Engineer: The target is a YdhG-like domain-containing protein: MLTPLESFYLNQEEPLRGCFMALRDCILKQDEHITAEWKYKLPFFYFKGKMLCYLWIHKKYRQPYIGIVEGNRIAHPDLLQEKRARMKILLIAPERDLPVEKIGQILRAALALY

The starting minibinder is: SYDEDLLIDMMVDVALLLKDTSFADEVNRRLSDIMEEIVKGNVKKAYEMFDDLVRDVIAFLNQ

Analyst: Every structure and ranking here reflects a computed view of the interface, not a laboratory measurement.

Engineer: What does changing the binder's serine 32 to threonine do?

Analyst: The mutant ranks far better and becomes the template, the design we build on. Both side chains sit on helix 2 against the target's Lys41. Elsewhere, binder Asp5 and Leu6 gain contacts with target His58 and Arg84, while binder Asp9 loses a hydrogen bond to the target's Ala85 backbone. Threonine's extra methyl may fit the lysine more snugly, but the contacts don't clearly explain so large a gain.

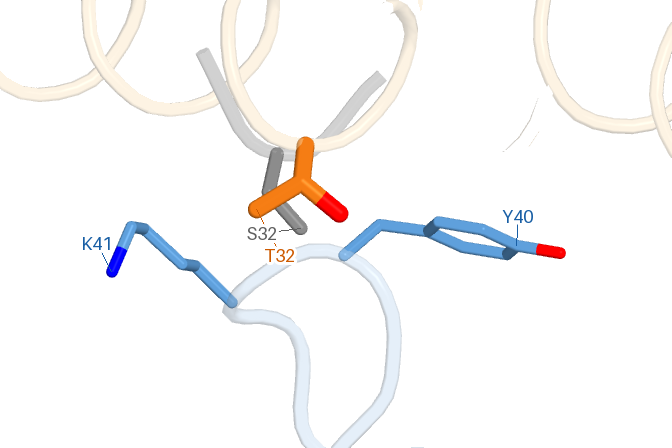
Serine 32 to threonine, with the old side chain gray, the new one orange, and target Tyr40 and Lys41 blue. These views use one predicted model apiece and draw its polar contacts as dashes; some don't hold up in repeat predictions, and the text doesn't count them.

Engineer: And methionine 35 to aspartate, on the same helix?

Analyst: It ranks far worse. Methionine lies against the target's Tyr40, Lys41, Leu42 and Trp56, whereas the mutant cannot be placed reliably. Burying a charge on that largely hydrophobic patch is probably costly.

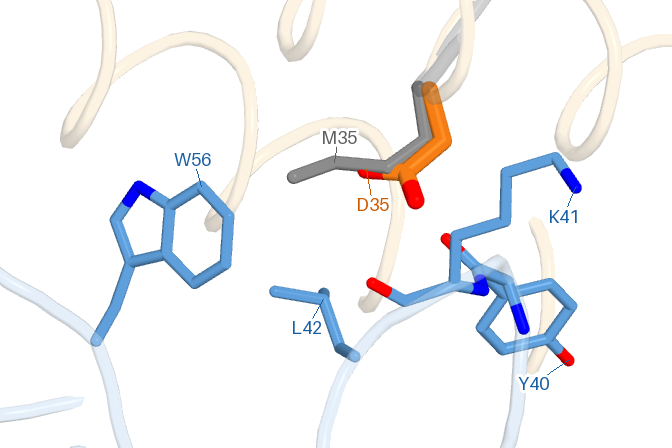
Methionine 35 to aspartate, overlaid on the earlier pose beside target Tyr40, Lys41, Leu42 and Trp56.

Engineer: What about valine 12 to arginine, on helix 1?

Analyst: That ranks far worse too. Valine nestles among the target's Phe44, Val69 and Met87, and with arginine no convincing complex emerges. A long, charged side chain seems ill suited to this nonpolar pocket.

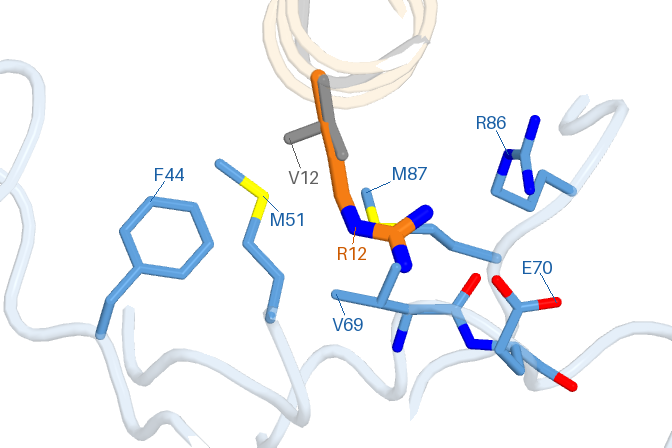
Valine 12 to arginine, overlaid on the earlier pose near target Phe44, Val69 and Met87.

Engineer: How does aspartate 5 to phenylalanine rank?

Analyst: Far worse than the template. Near the start of helix 1, aspartate hydrogen-bonds to the target's Tyr65 and Lys59 backbone. Phenylalanine still touches target His58 and Tyr65 and reaches Arg84, but cannot make those bonds, which likely matter more than added surface. Binder Leu6 also loses target Lys83, and binder Asp9 its bond to the target's Met87 backbone.

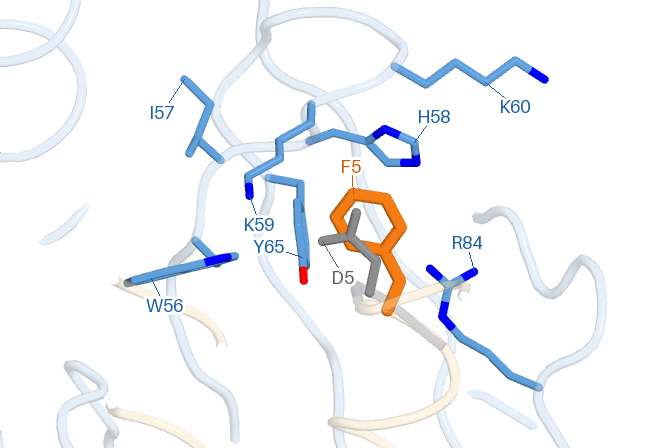
Aspartate 5 to phenylalanine among target His58, Lys59, Tyr65 and Arg84.

Engineer: Suppose we pair glutamate 4 to aspartate with valine 12 to alanine.

Analyst: The pair ranks far worse, with no dependable docking. In the template, Glu4 hydrogen-bonds to target Trp56 and leans on Lys59, while binder Val12 fills the nonpolar pocket. Shortening them could put the bond out of reach and leave a cavity, though their effects cannot be separated.

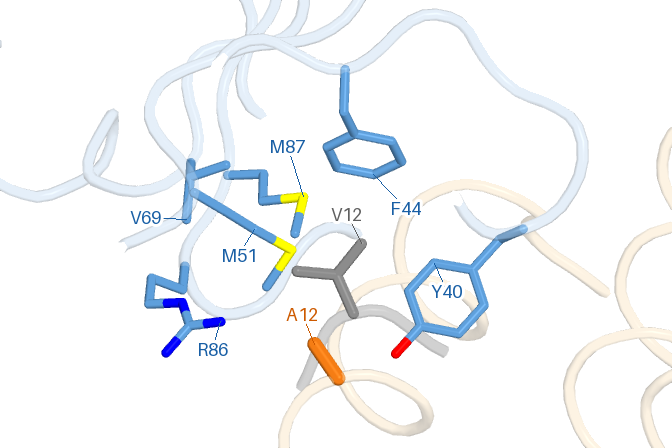
Valine 12 to alanine facing target Phe44, Met51, Val69 and Met87.

Engineer: What comes of isoleucine 8 to valine with aspartate 9 to leucine?

Analyst: A far worse ranking, and an uncertain placement. On helix 1, Ile8 rests on the target's Tyr54 and Trp56, and binder Asp9 meets target Arg84 and Met87, bonding to the latter's backbone. Valine offers the rings less surface, and leucine puts nonpolar bulk beside a loop backbone. Either could be responsible.

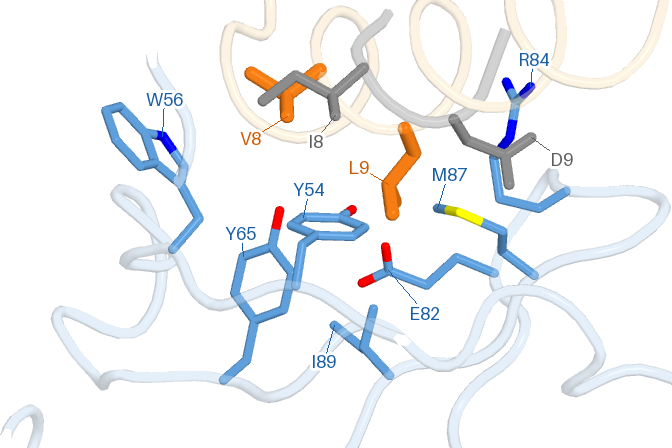
Isoleucine 8 to valine and aspartate 9 to leucine, with target Tyr54, Trp56, Arg84 and Met87.

Engineer: And aspartate 5 to isoleucine together with methionine 35 to phenylalanine?

Analyst: This mutant also ranks far worse and finds no clear position on the target. Isoleucine cannot supply aspartate's hydrogen bonds to target Tyr65 and Lys59, and a rigid ring may crowd target Tyr40 and Trp56 where methionine can bend. Neither replacement is isolated here.

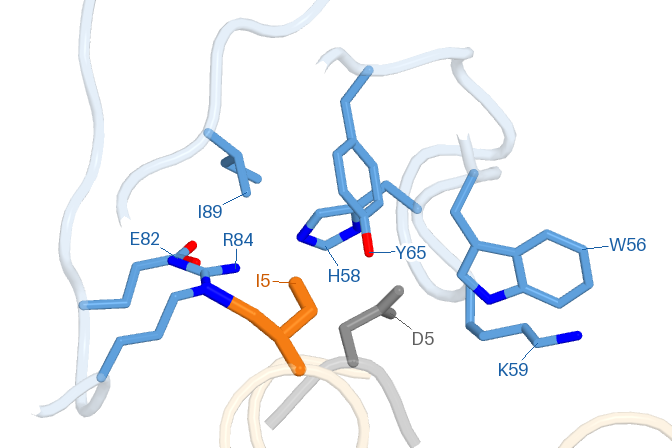
Aspartate 5 to isoleucine near target His58, Lys59 and Tyr65.

Engineer: What happens with methionine 35 to glycine?

Analyst: It ranks far better, so Gly35 joins Thr32 in the template. Glycine only grazes target Tyr40 and Lys41, giving up Leu42 and Trp56. Binder Leu16 and Val39 also lose target Met51 and Trp56, respectively, yet binder Ile8 now reaches target Leu42. Removing the side chain may let helix 1 seat more comfortably. Evidently a residue can touch a lot of the target without being the best fit.

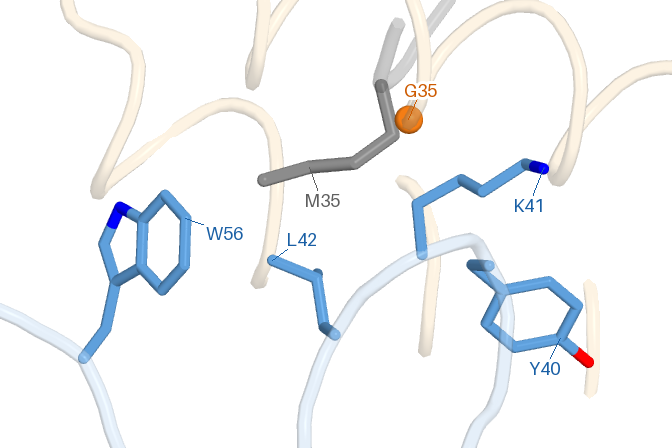
Methionine 35 to glycine opposite target Tyr40, Lys41, Leu42 and Trp56.

Engineer: How about glutamate 36 to glutamine, next door?

Analyst: It ranks about the same, and the template keeps glutamate. A salt bridge with the target's Lys41 gives way to simple packing against it, suggesting that this charge pair contributes little.

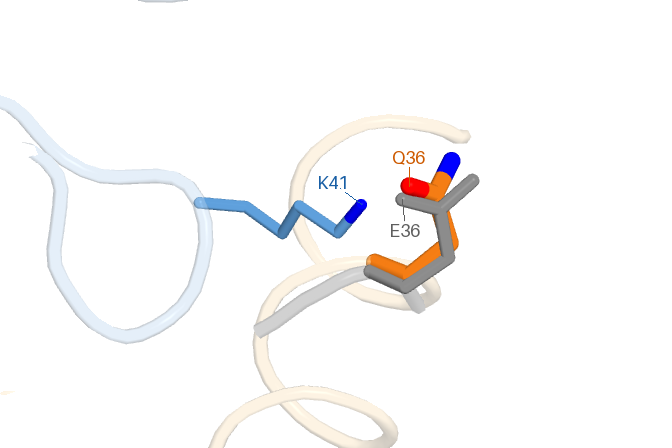
Glutamate 36 to glutamine beside target Lys41.

Engineer: Where does leucine 6 to tyrosine plus valine 12 to tyrosine land?

Analyst: It ranks far worse, without a trustworthy binding arrangement. The template's Leu6 lies along target Lys83 and Arg84, and its Val12 against target Phe44, Val69 and Met87. Tyrosine may overfill that pocket, although the replacement at position 6 could contribute too.

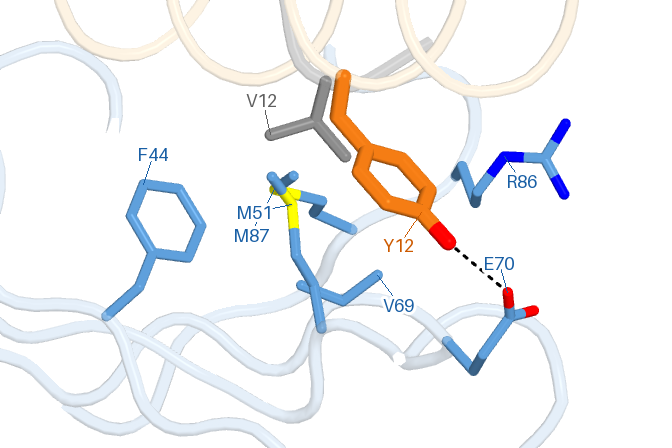
Valine 12 to tyrosine with target Phe44, Met51, Val69 and Met87.

Engineer: What does leucine 16 to phenylalanine do, farther along helix 1?

Analyst: The mutant ranks far worse. Leucine presses against the target's Arg86, which phenylalanine only brushes. Binder Asp5 loses its bond to the target's Lys59 backbone, and binder Leu6 and Val12 lose target Arg84 and Val69. Such scattered losses suggest that the ring nudges the whole helix.

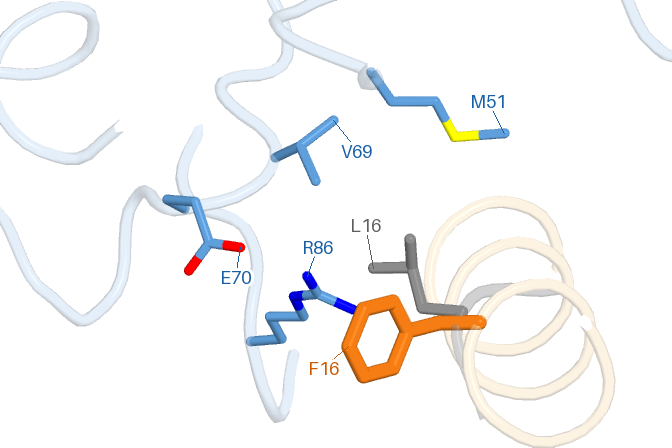
Leucine 16 to phenylalanine near target Met51, Val69, Glu70 and Arg86.

Engineer: Take aspartate 13 to proline with alanine 15 to glutamine.

Analyst: Together they rank far worse. The salt bridge from position 13 to target Arg86 dwindles to a faint touch. Glutamine keeps alanine's contact with target Tyr40 and adds Met51, but binder Asn28 loses that tyrosine. Proline may distort helix 1, or glutamine may crowd its neighbours.

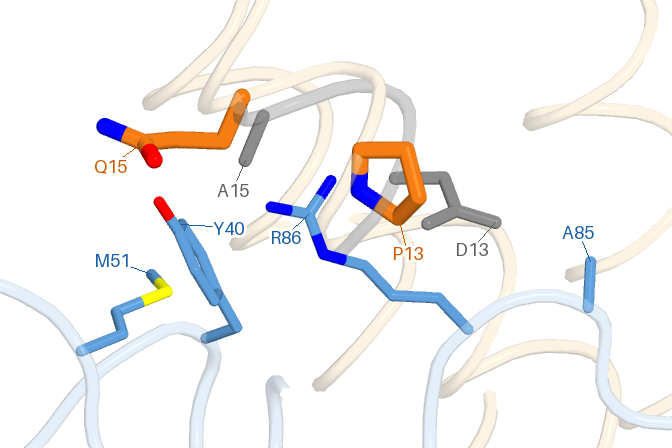
Aspartate 13 to proline and alanine 15 to glutamine, with target Tyr40, Met51, Ala85 and Arg86.

Engineer: And isoleucine 8 to aspartate?

Analyst: Its ranking is far worse. Isoleucine sits against Leu42, Tyr54 and Trp56 on the target's strands, while the mutant has no reliable fit. Aspartate would presumably have to shed water there with little in return.

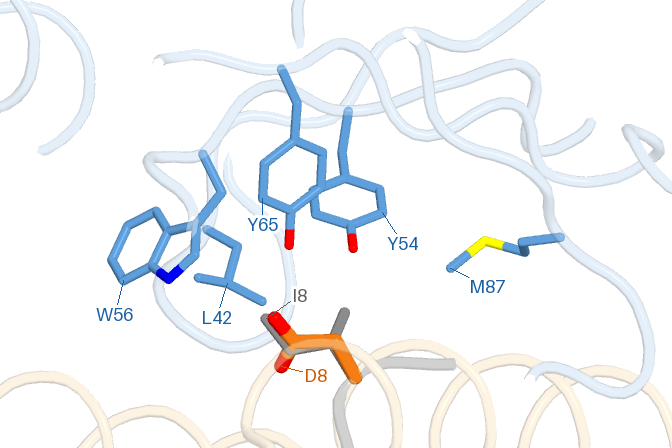
Isoleucine 8 to aspartate, overlaid on the earlier pose against target Leu42, Tyr54 and Trp56.

Engineer: How does glycine 35 to glutamine fare?

Analyst: It ranks far worse. Glutamine lies against target Tyr40, Lys41 and Leu42, where glycine makes hardly any contact. Binder Leu16 and Val39 regain target Met51 and Trp56, as with methionine, while binder Asp5 loses its packing against target Tyr65. Taken together, the variants suggest that this spot favors leaving room.

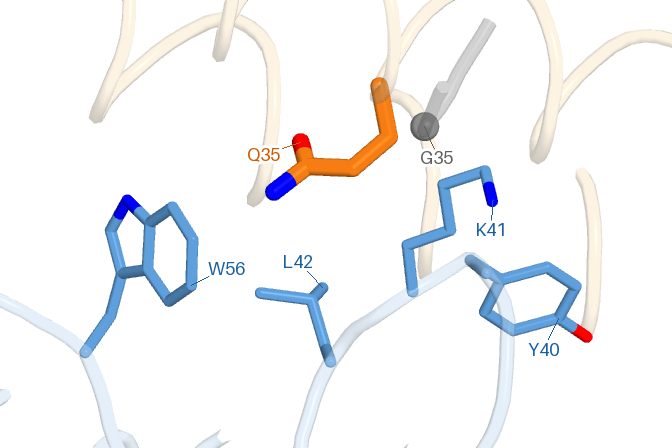
Glycine 35 to glutamine beside target Tyr40, Lys41, Leu42 and Trp56.

Engineer: What about isoleucine 8 to valine with alanine 15 to methionine?

Analyst: That combination ranks far worse. Valine keeps target Leu42 and Tyr54 but loses Trp56, while methionine adds target Met51 to alanine's Tyr40 contact. Binder Asp9 gains a bond to the target's Arg86 backbone, but binder Asp5 loses target His58 and Lys59, and binder Leu6 loses target Arg84. Too little bulk at 8 and too much at 15 are both plausible causes.

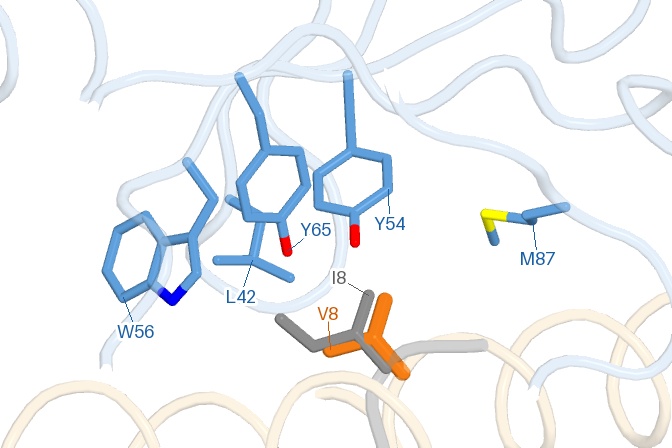
Isoleucine 8 to valine facing target Leu42, Tyr54 and Trp56.

Engineer: And aspartate 9 to serine with aspartate 13 to alanine?

Analyst: This mutant ranks better, and both replacements enter the template. Serine stays against target Arg84 and Met87 without aspartate's bonds to the Ala85 and Met87 backbones. Alanine gives up the salt bridge to target Arg86 and has no lasting contact, while binder Asp5 gains a hydrogen bond to target His58. Alanine's preference for helices or less buried charge might help, but the contacts don't settle it, and neither replacement can take sole credit.

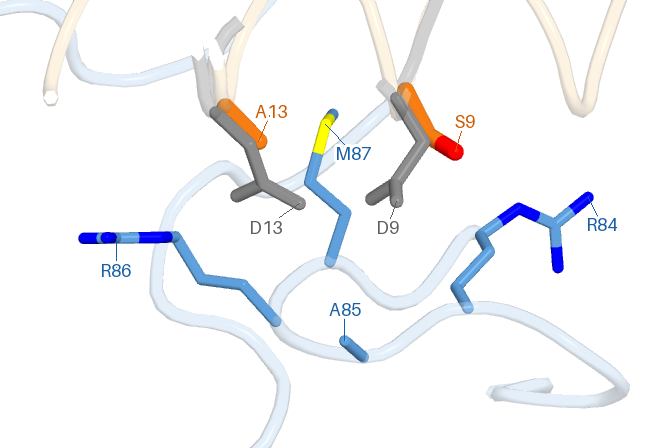
Aspartate 9 to serine and aspartate 13 to alanine along target Arg84, Ala85, Arg86 and Met87.

Engineer: What does isoleucine 8 to leucine give?

Analyst: The ranking is essentially unchanged, so isoleucine stays. Both reach the target's Leu42, Tyr54 and Trp56, which suggests that size and hydrophobicity matter more here than where the side chain branches.

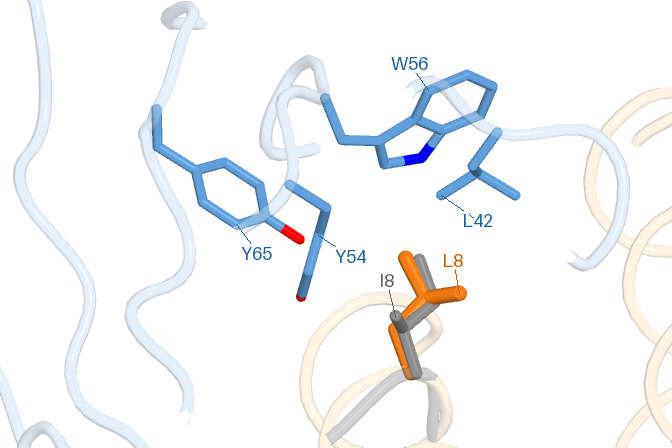
Isoleucine 8 to leucine with target Leu42, Tyr54, Trp56 and Tyr65.

Engineer: And glutamate 36 to aspartate?

Analyst: It ranks about level with the template and is not carried forward. Aspartate keeps the salt bridge to target Lys41 but loses glutamate's packing against it. With glutamine also tolerated, neither length nor charge alone appears decisive.

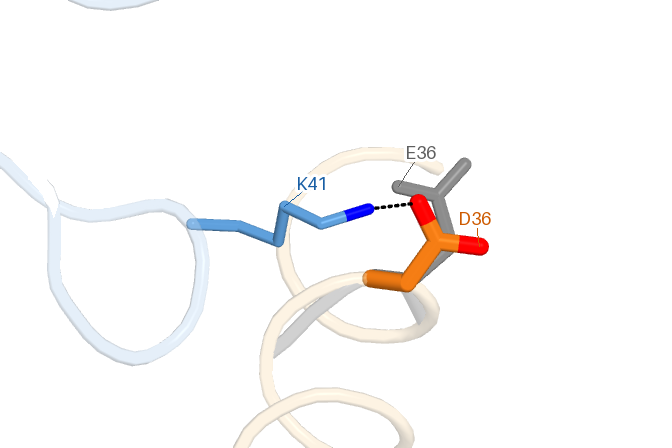
Glutamate 36 to aspartate next to target Lys41.

Engineer: Which design is best overall?

Analyst: The one combining serine 32 to threonine, methionine 35 to glycine, aspartate 9 to serine and aspartate 13 to alanine. It ranks far better than the start, and its interface is predicted with confidence.

Its sequence is: SYDEDLLISMMVAVALLLKDTSFADEVNRRLTDIGEEIVKGNVKKAYEMFDDLVRDVIAFLNQ

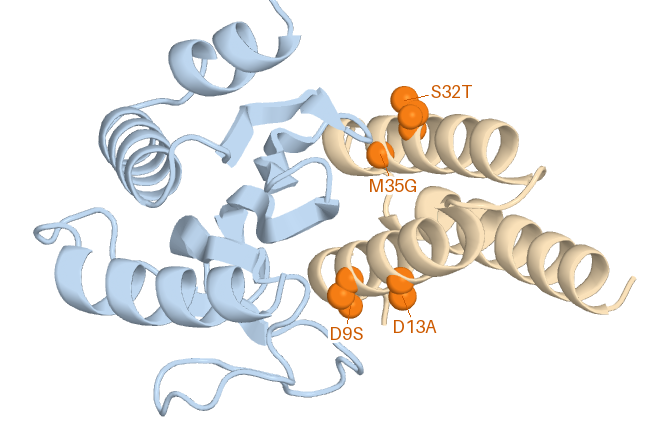
The whole final complex, with the target pale blue, the binder pale orange, and side chains that differ from the start as orange spheres.

Engineer: So what does this target want from a binder?

Analyst: The predictions favor a closely fitted hydrophobic centre on helix 1. That means isoleucine or leucine at binder position 8, against target Leu42, Tyr54 and Trp56, and a compact valine at 12, among target Phe44, Met51, Val69 and Met87. Beside these they favor a polar anchor, with binder Asp5 hydrogen-bonding to the target's His58, Tyr65 and Lys59 backbone. Leucine is preferred over phenylalanine at 16, against target Arg86.

The best design also retains Glu4 by target Trp56 and Lys59, its Leu6 by target Lys83 and Arg84, and its Ala15 by target Tyr40, though no mutant changes these alone. The small, neutral pair of binder Ser9 and Ala13 is favored over two aspartates.

On helix 2, the predictions prefer threonine at 32 against target Lys41 and glycine at 35, with binder Asn28 and Leu31 meeting target Tyr40. Position 36 accepts glutamate, glutamine or aspartate. They argue against charge at 8 or 12, a hydrophobic residue at 5, and bulk or charge at 35. Proline at 13, larger residues at 15 and a change of size at 12 to alanine or tyrosine also look risky, although that evidence comes only from paired replacements.